Mutational analysis of a minibinder against a MarR-type helix-turn-helix protein

The target is an HTH marR-type domain-containing protein from Alphaproteobacteria: MSDLETLPGHLVRRLHQISVARFACRMTQAGLDLTSVQYAAMLTLRDHPGLDQQTLAGMIAYDRVTIGGVIDRLVQKGLVSREVSPSDRRARVLLLSPLGREALDAATPLVDEVQADLLSHLTPEECELFVKLLQKTTQAGNEMSRAPLRLVARSESA

The starting design is a 66-residue minibinder: MKFTLKQLTAMVIALDERLEELQFQLEESEPGSEEAKRIEAAIAITNSAAKKVYAERNRVAERLRQ

The two are predicted to dock like this:
């Protein structure tokens, strides 16, 4: 039986739990009701206002998971708006609201603190390598995405 | 029932994190399956709770600004 402490999936789950808890704790202390994914979406929209939802999903690189629900929740919270594109009336674009910009500005220095603290026990070289290996691993996992061909094949064969 | 602003903030974050996890689980499930239907029902209930808690959080925050 493999030692649990050396299984990559277990270690990733433990790190994720730590990251989520520290982020949530810091946001709660500041009175900011944001998840890390909501923050990432808002940050991307600050830097690239007017993205459509599909493009935003690709830019967040959170694998194709949950982006529609994240956007819906941000809209419900009044932090993001869906608007008709000025250049294409059939397109919907996403913008930060004034409240969203305010929340993002308040959150950003706190998020920076959380990220620095999360890896504080690593040397600068270790941090660089760790991030690089995580990027490599997540990019490979993203390319092995769920195959929609099963739905299309079932429809065509019926 | 009376919750502080910090408690409500923590609750909104927790419910939003749960919604994100459920949506990931839904995307991993077979579309139209019984599992997918159960996850969709859980999303609907959790989202309803998240909306109510967020509204209360905003009401409490507004009261404290006065």
């Amino acid at each position: 039986m493999s030692d649990l402490e050396t299984l990559p999936g277990h270690l990733v789950r433990r790190l994720h739990q730590i990251s989520v808890a520290r982020f949530a704790c810091r946001m709660t202390q500041a009175g900011l009701d944001l998840t890390s994914v909501q923050y990432a979406a808002m940050l991307t929209l600050r830097d690239h206002p007017g993205l459509d939802q599909q493009t935003l999903a690709g830019m967040i690189a959170y694998d194709r998971v949950t982006i529609g629900g994240v956007i819906d929740r941000l809209v419900q919270k009044g932090l993001v708006s869906r608007e008709v594109s000025p250049s294409d009336r059939r397109a919907r674009v996403l913008l930060l609201s004034p409240l969203g910009r305010e929340a993002l500005d308040a959150a950003t220095p706190l998020v920076d603190e959380v990220q620095a603290d999360l890896l504080s026990h690593l040397t600068p070289e270790e941090c660089e390598l760790f991030v690089k290996l995580l990027q490599k691993t997540t990019q490979a996992g993203n390319e092995m995405s769920r195959a929609p061909l099963r739905l299309v094949a079932r429809s065509e064969s019926a | 029932m009376k919750f502080t602003l910090k408690q409500l903030t923590a609750m909104v974050i927790a419910l939003d994190e749960r919604l994100e996890e459920l949506q990931f689980q839904l995307e991993e499930s077979e579309p139209g399956s019984e599992e997918a239907k159960r996850i969709e029902a859980a999303i609907a209930i959790t989202n309803s709770a998240a909306k109510k808690v967020y509204a209360e959080r905003n009401r409490v925050a507004e009261r404290l600004r006065q």

The site is largely helical and includes a target loop running from G31 to T35. Helix 1 of the binder lies across this loop and extends past target R73 toward G69, while helix 2 meets the loop and target Q76 and K77. All structures and effects on binding described here are computed rather than measured. Each candidate is built on the current lead, initially the starting design, and compared with it.

With E27→L, the binder is predicted to bind about as tightly as the starting design. The glutamate, on helix 1, only grazes target R64, V65 and T66. Leucine packs against V65, but binder E20 and Q23 lose their contacts with target V70 and G69, which may cancel the gain. The mutation is not kept.

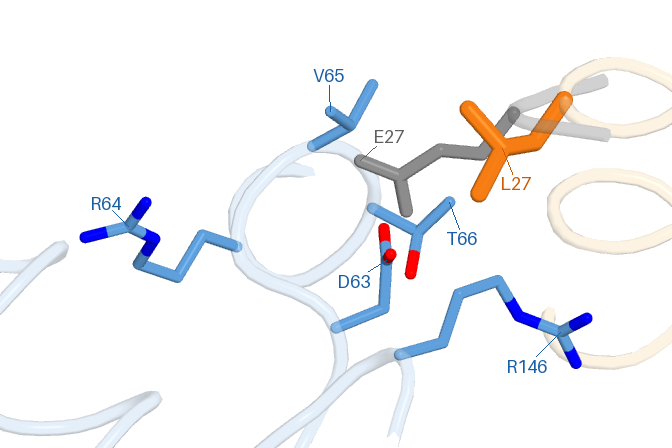
E27→L near target D63, V65 and T66, with the old side chain in gray, the new one in orange and target residues in blue. Each close-up shows one of several predicted models, with close polar atoms joined by dashes; only those that persist from model to model count as bonds in the text.

The binder with E27→S is a far stronger predicted hit than the starting design. Serine rests against target D63 and V65, and binder F24 gains a backbone hydrogen bond to target T66. Replacing an acid near D63 with a neutral hydroxyl group may let this part of helix 1 settle onto the surface. This candidate becomes the current lead.

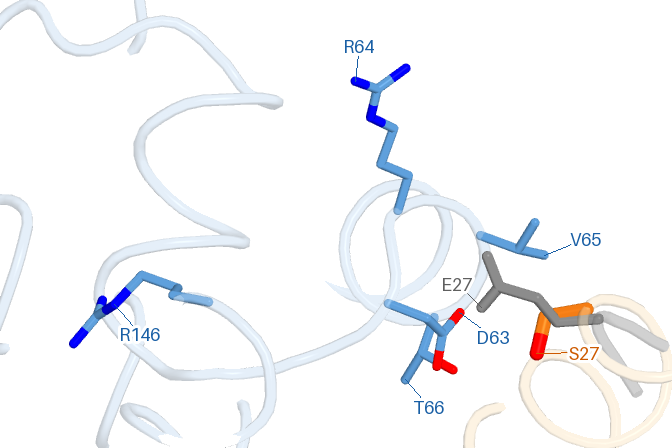
E27→S near target D63, V65 and T66.

As a variant of the current lead, E17→Q is modelled as an about equally effective binder. Both side chains lie against target T35 from helix 1, which suggests that this contact does not depend on a negative charge. The lead retains E17.

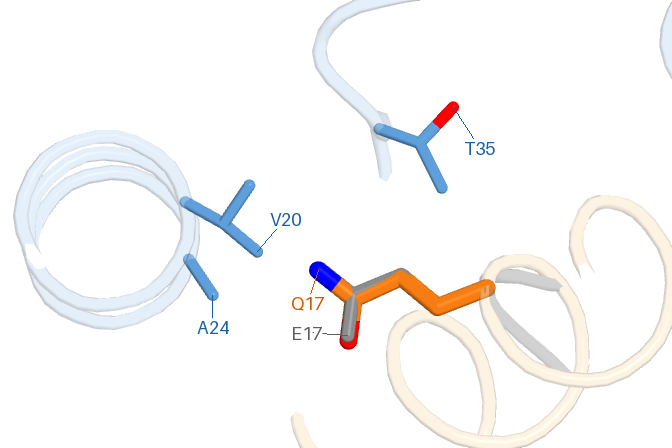
E17→Q with target V20, A24 and T35.

When D16→S is put into the binder, predicted affinity falls sharply. The aspartate on helix 1 hydrogen-bonds to target Q38 and forms salt bridges with target R73 and K77. The candidate cannot be placed reliably on the target, so its contacts are unknown, but a short, neutral serine probably cannot sustain this network. D16 stays.

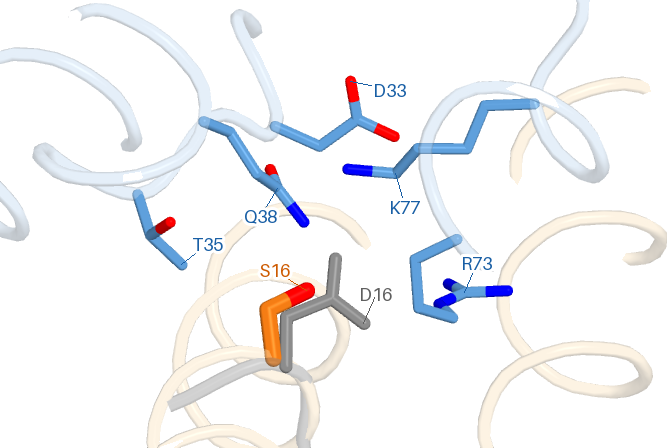
D16→S laid onto the earlier design's pose, with target Q38, R73 and K77.

With Y54→I, on helix 2, the binder is expected to bind much as the current lead does. Tyrosine contacts target D33 and K77 and hydrogen-bonds to the K77 backbone, whereas isoleucine packs against target R73 and K77 without that bond. Gains elsewhere, including a hydrogen bond from binder N47 to target R73, may compensate. The lead is unchanged.

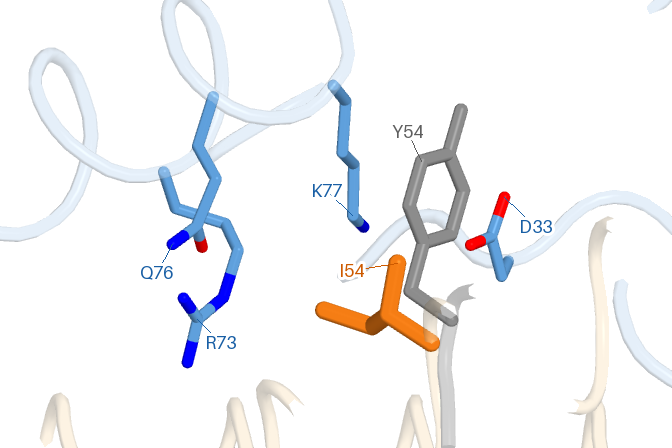
Y54→I among target D33, R73, Q76 and K77.

The candidate with S27→N is a weaker predicted hit than the current lead. Asparagine keeps the contact with target D63 but loses the one with V65, possibly because its polar amide fits poorly beside the valine. Serine is retained.

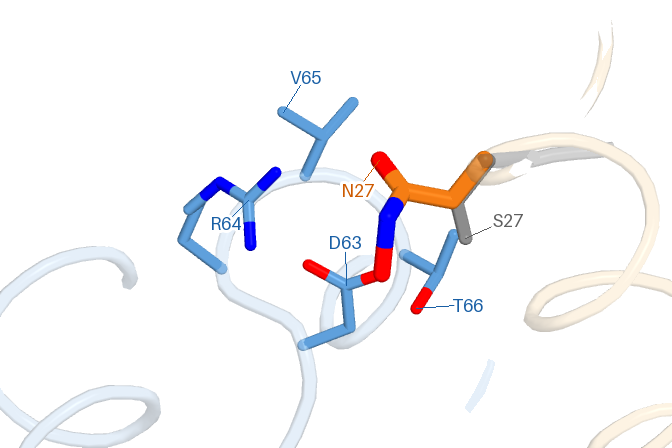
S27→N beside target D63, V65 and T66.

As a variant of the current lead, L26→I is computed to be a weaker binder and is set aside. Leucine on helix 1 sits against target V65, which isoleucine hardly reaches. Binder Q23 also shifts from target V65 to T66, and binder S27 loses target D63. Branching closer to the backbone thus appears to disturb the local fit, even at the same side-chain size.

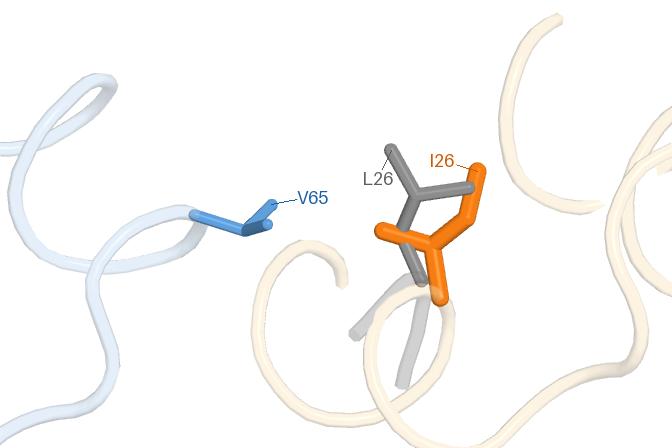
L26→I with target V65.

When S27→K is introduced, predicted affinity falls. Lysine forms a salt bridge with target D63 but gives up serine's contact with V65. Binder Q23 loses target V65 and G69, and the backbone hydrogen bond between binder F24 and target T66 disappears. The new charge pair seems not to repay these losses, and S27 remains.

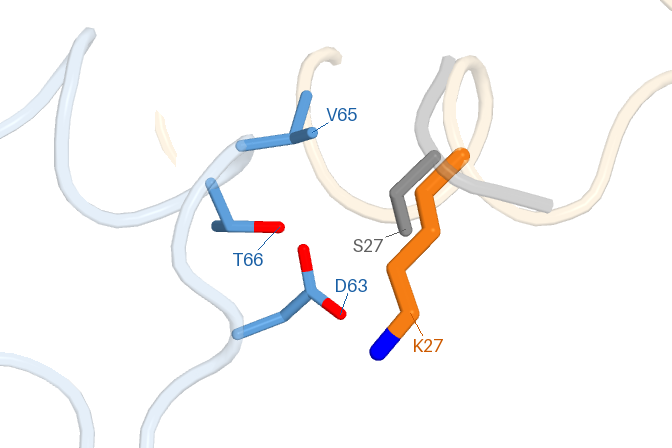
S27→K beside target D63, V65 and T66.

With E20→Y, the binder is predicted to bind far more loosely. The glutamate on helix 1 hydrogen-bonds to target T35 and lies against T35, V37 and V70. Tyrosine keeps both valines and adds target T66, but loses T35 altogether, while binder L19, Q23 and S27 each lose a contact. The missing bond and the bulk of the ring probably both contribute. The lead keeps E20.

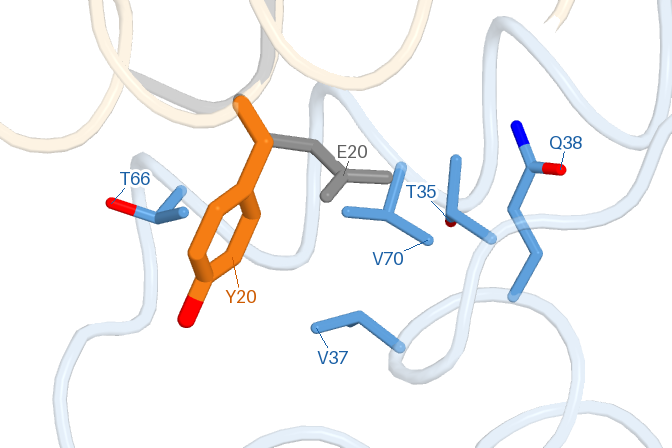
E20→Y among target T35, V37, T66 and V70.

The binder with L19→Y is a weaker hit than the current lead in the prediction and is not carried forward. Leucine on helix 1 leans on target R73. Tyrosine preserves this contact and also reaches target G69, but binder Q23 loses G69, so the ring may simply displace a neighbor.

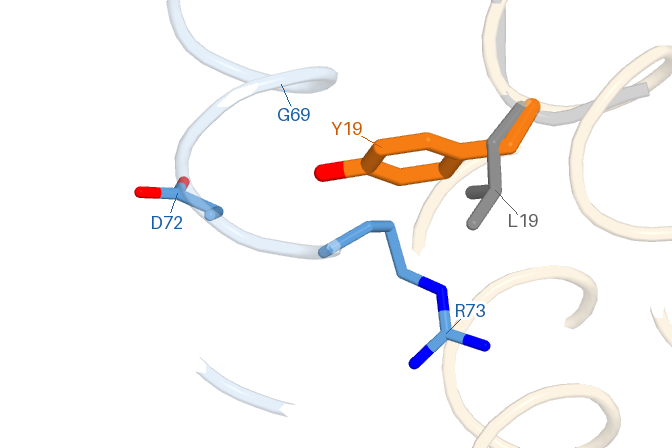
L19→Y near target G69, D72 and R73.

As a variant of the current lead, V12→L is modelled as a weaker binder. Either residue touches target D33 from helix 1, but with leucine present, binder Y54 no longer does. The longer side chain may crowd the spot where both binder helices meet the target loop. V12 is retained.

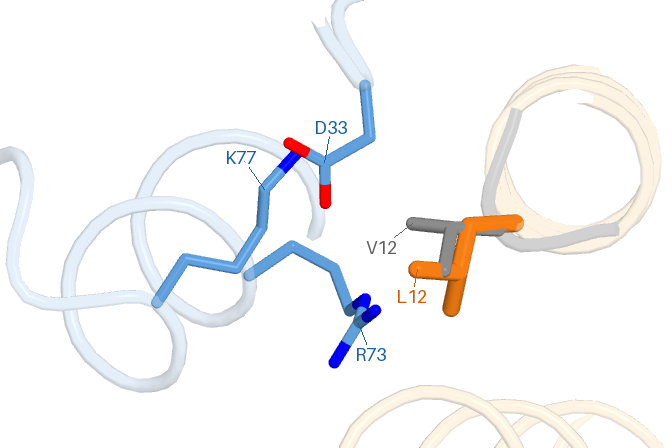
V12→L with target D33, R73 and K77.

When I13→N is put into helix 1, predicted affinity drops steeply. Isoleucine packs against target A24, M27 and D33. Asparagine keeps D33 and hydrogen-bonds to target T28 and the backbone of L32 and L34, but leaves A24 and M27, and binder F24 loses its bond to target T66. The new hydrogen bonds, which must compete with water, are probably a poor exchange for hydrophobic packing. I13 stays.

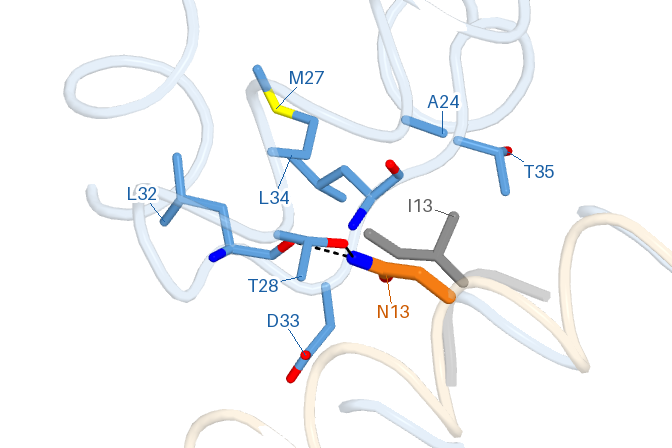
I13→N among target A24, M27, T28 and L32 to T35.

With Y54→V, the binder is expected to bind about as well as the current lead. Valine keeps only the packing against target K77, while binder R57 picks up target D33 and binder Q23 gains target T66. As with isoleucine, the aromatic ring and its hydrogen bond appear replaceable. The lead is unchanged.

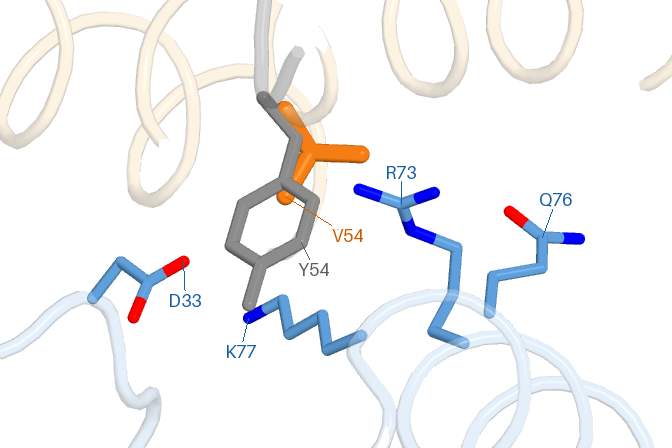
Y54→V among target D33, R73, Q76 and K77.

The candidate with K6→Q is a predicted hit comparable to the current lead and is not adopted. The contact made by this early helix 1 position moves from target Q29 to T28. Lysine has no salt bridge to lose here, which may explain the tolerance.

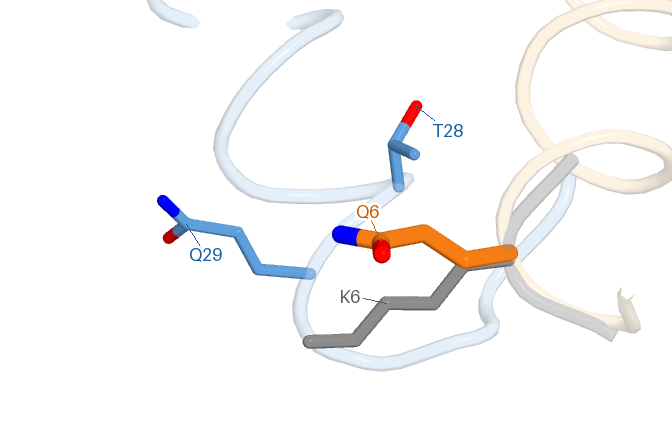
K6→Q beside target T28 and Q29.

As a variant of the current lead, Q23→Y is computed to be a stronger binder. Glutamine on helix 1 contacts target V65 and G69, and tyrosine covers both along with T66. Because glycine has no side chain, G69 plausibly leaves a shallow patch on the target helix that suits a flat ring. This candidate, carrying Y23 and S27, becomes the current lead.

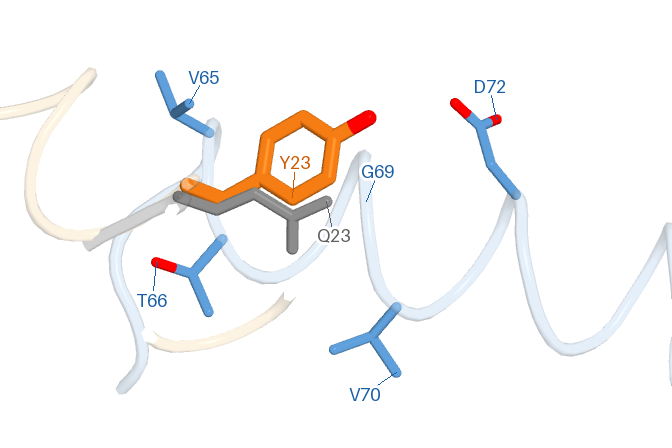
Q23→Y near target V65, T66 and G69.

When E20→A is introduced, predicted affinity falls. Alanine loses the hydrogen bond to target T35 and the packing against V37, and only brushes T66 and V70. Binder Y23 also loses target T66. Both a small and a large replacement now fare worse, pointing to a need for glutamate's reach and polar tip. E20 is kept.

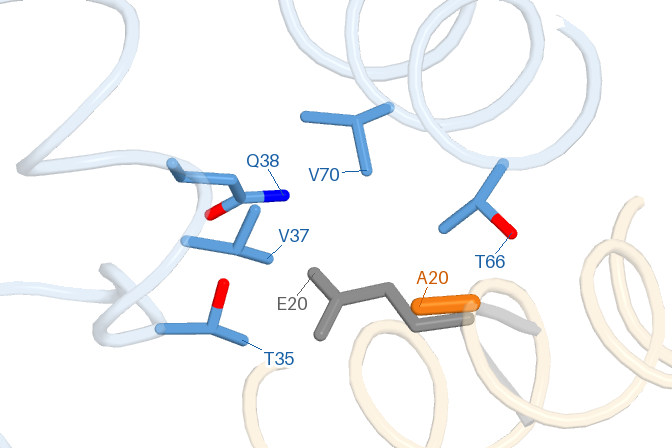
E20→A among target T35, V37, T66 and V70.

With I13→V, the binder is predicted to bind more loosely. Valine still meets target D33 but, being one carbon shorter, no longer reaches target M27. A new salt bridge from binder R57 to target D33 does not make up the difference. Together with the asparagine result, this suggests that nonpolar contact with M27 matters, and I13 remains.

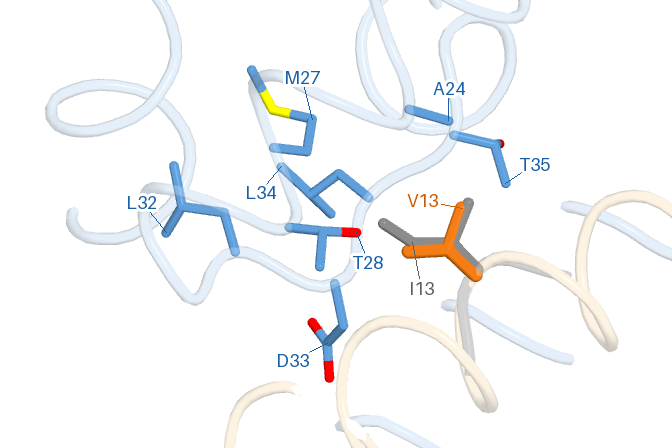
I13→V with target A24, M27 and D33.

The binder with S27→Y is modelled as a hit comparable to the current lead. In this lead serine contacts only target V65, whereas tyrosine packs against D63 and V65 and hydrogen-bonds to the backbone of target R146. The added contacts bring no clear gain, for reasons that are not evident, but the result indicates that position 27 need not be small. Serine stays.

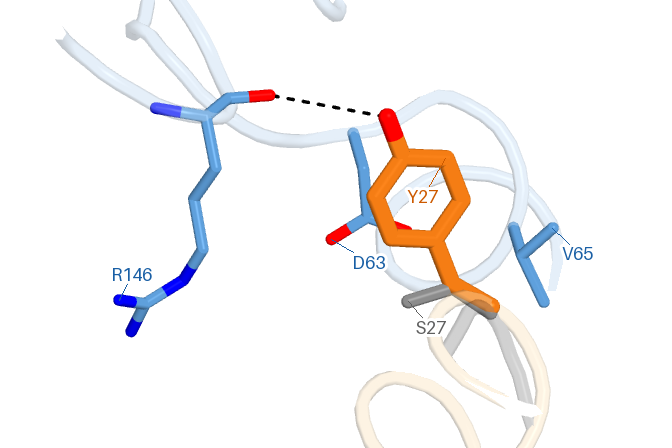
S27→Y beside target D63, V65 and R146.

As a variant of the current lead, Y54→T is predicted to be a stronger binder and is carried forward. Threonine exchanges tyrosine's contacts with target D33 and K77 for a hydrogen bond to target R73. Binder N47 gains a hydrogen bond to target Q76 and binder R57 packs against target D33, although binder E17 loses target T35. The similarly shaped valine made little difference, so the hydroxyl may be responsible, though valine was tested on an earlier lead.

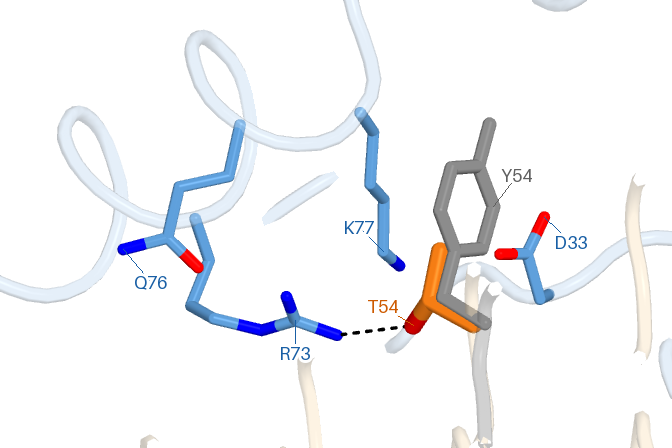
Y54→T among target D33, R73, Q76 and K77.

The best design overall is Q23→Y + E27→S + Y54→T, which has a confidently modelled interface and is predicted to bind far better than the starting design. Its sequence is: MKFTLKQLTAMVIALDERLEELYFQLSESEPGSEEAKRIEAAIAITNSAAKKVTAERNRVAERLRQ

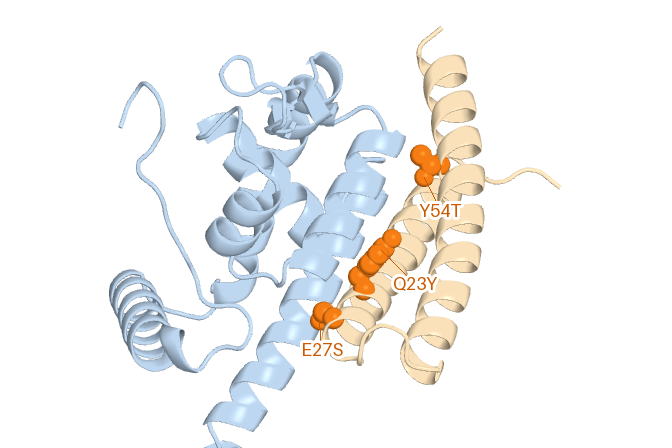
The final complex, with the target in pale blue, the binder in pale orange and the side chains that differ from the start as orange spheres.

For this target, the predictions favor a binder anchored by three positions on helix 1. An aspartate at 16 engages target Q38, R73 and K77, a glutamate at 20 bonds to target T35 while lying against V37 and V70, and an isoleucine at 13 reaches target M27. Around target V65, they favor a tyrosine at binder position 23, a leucine at 26 and a serine at 27, where tyrosine does about as well. On helix 2, position 54 accepts several side chains and does best with a threonine that bonds to target R73. Binder positions 6 and 17 tolerate glutamine.

The predictions disfavor removing the acid at binder position 16 or 20, making 13 shorter or polar, enlarging 12 or 19, and placing isoleucine at 26. At 27, glutamate, leucine, asparagine and lysine all trail serine. A new hydrogen bond or salt bridge is not expected to help when it comes at the cost of packing against target M27 or V65.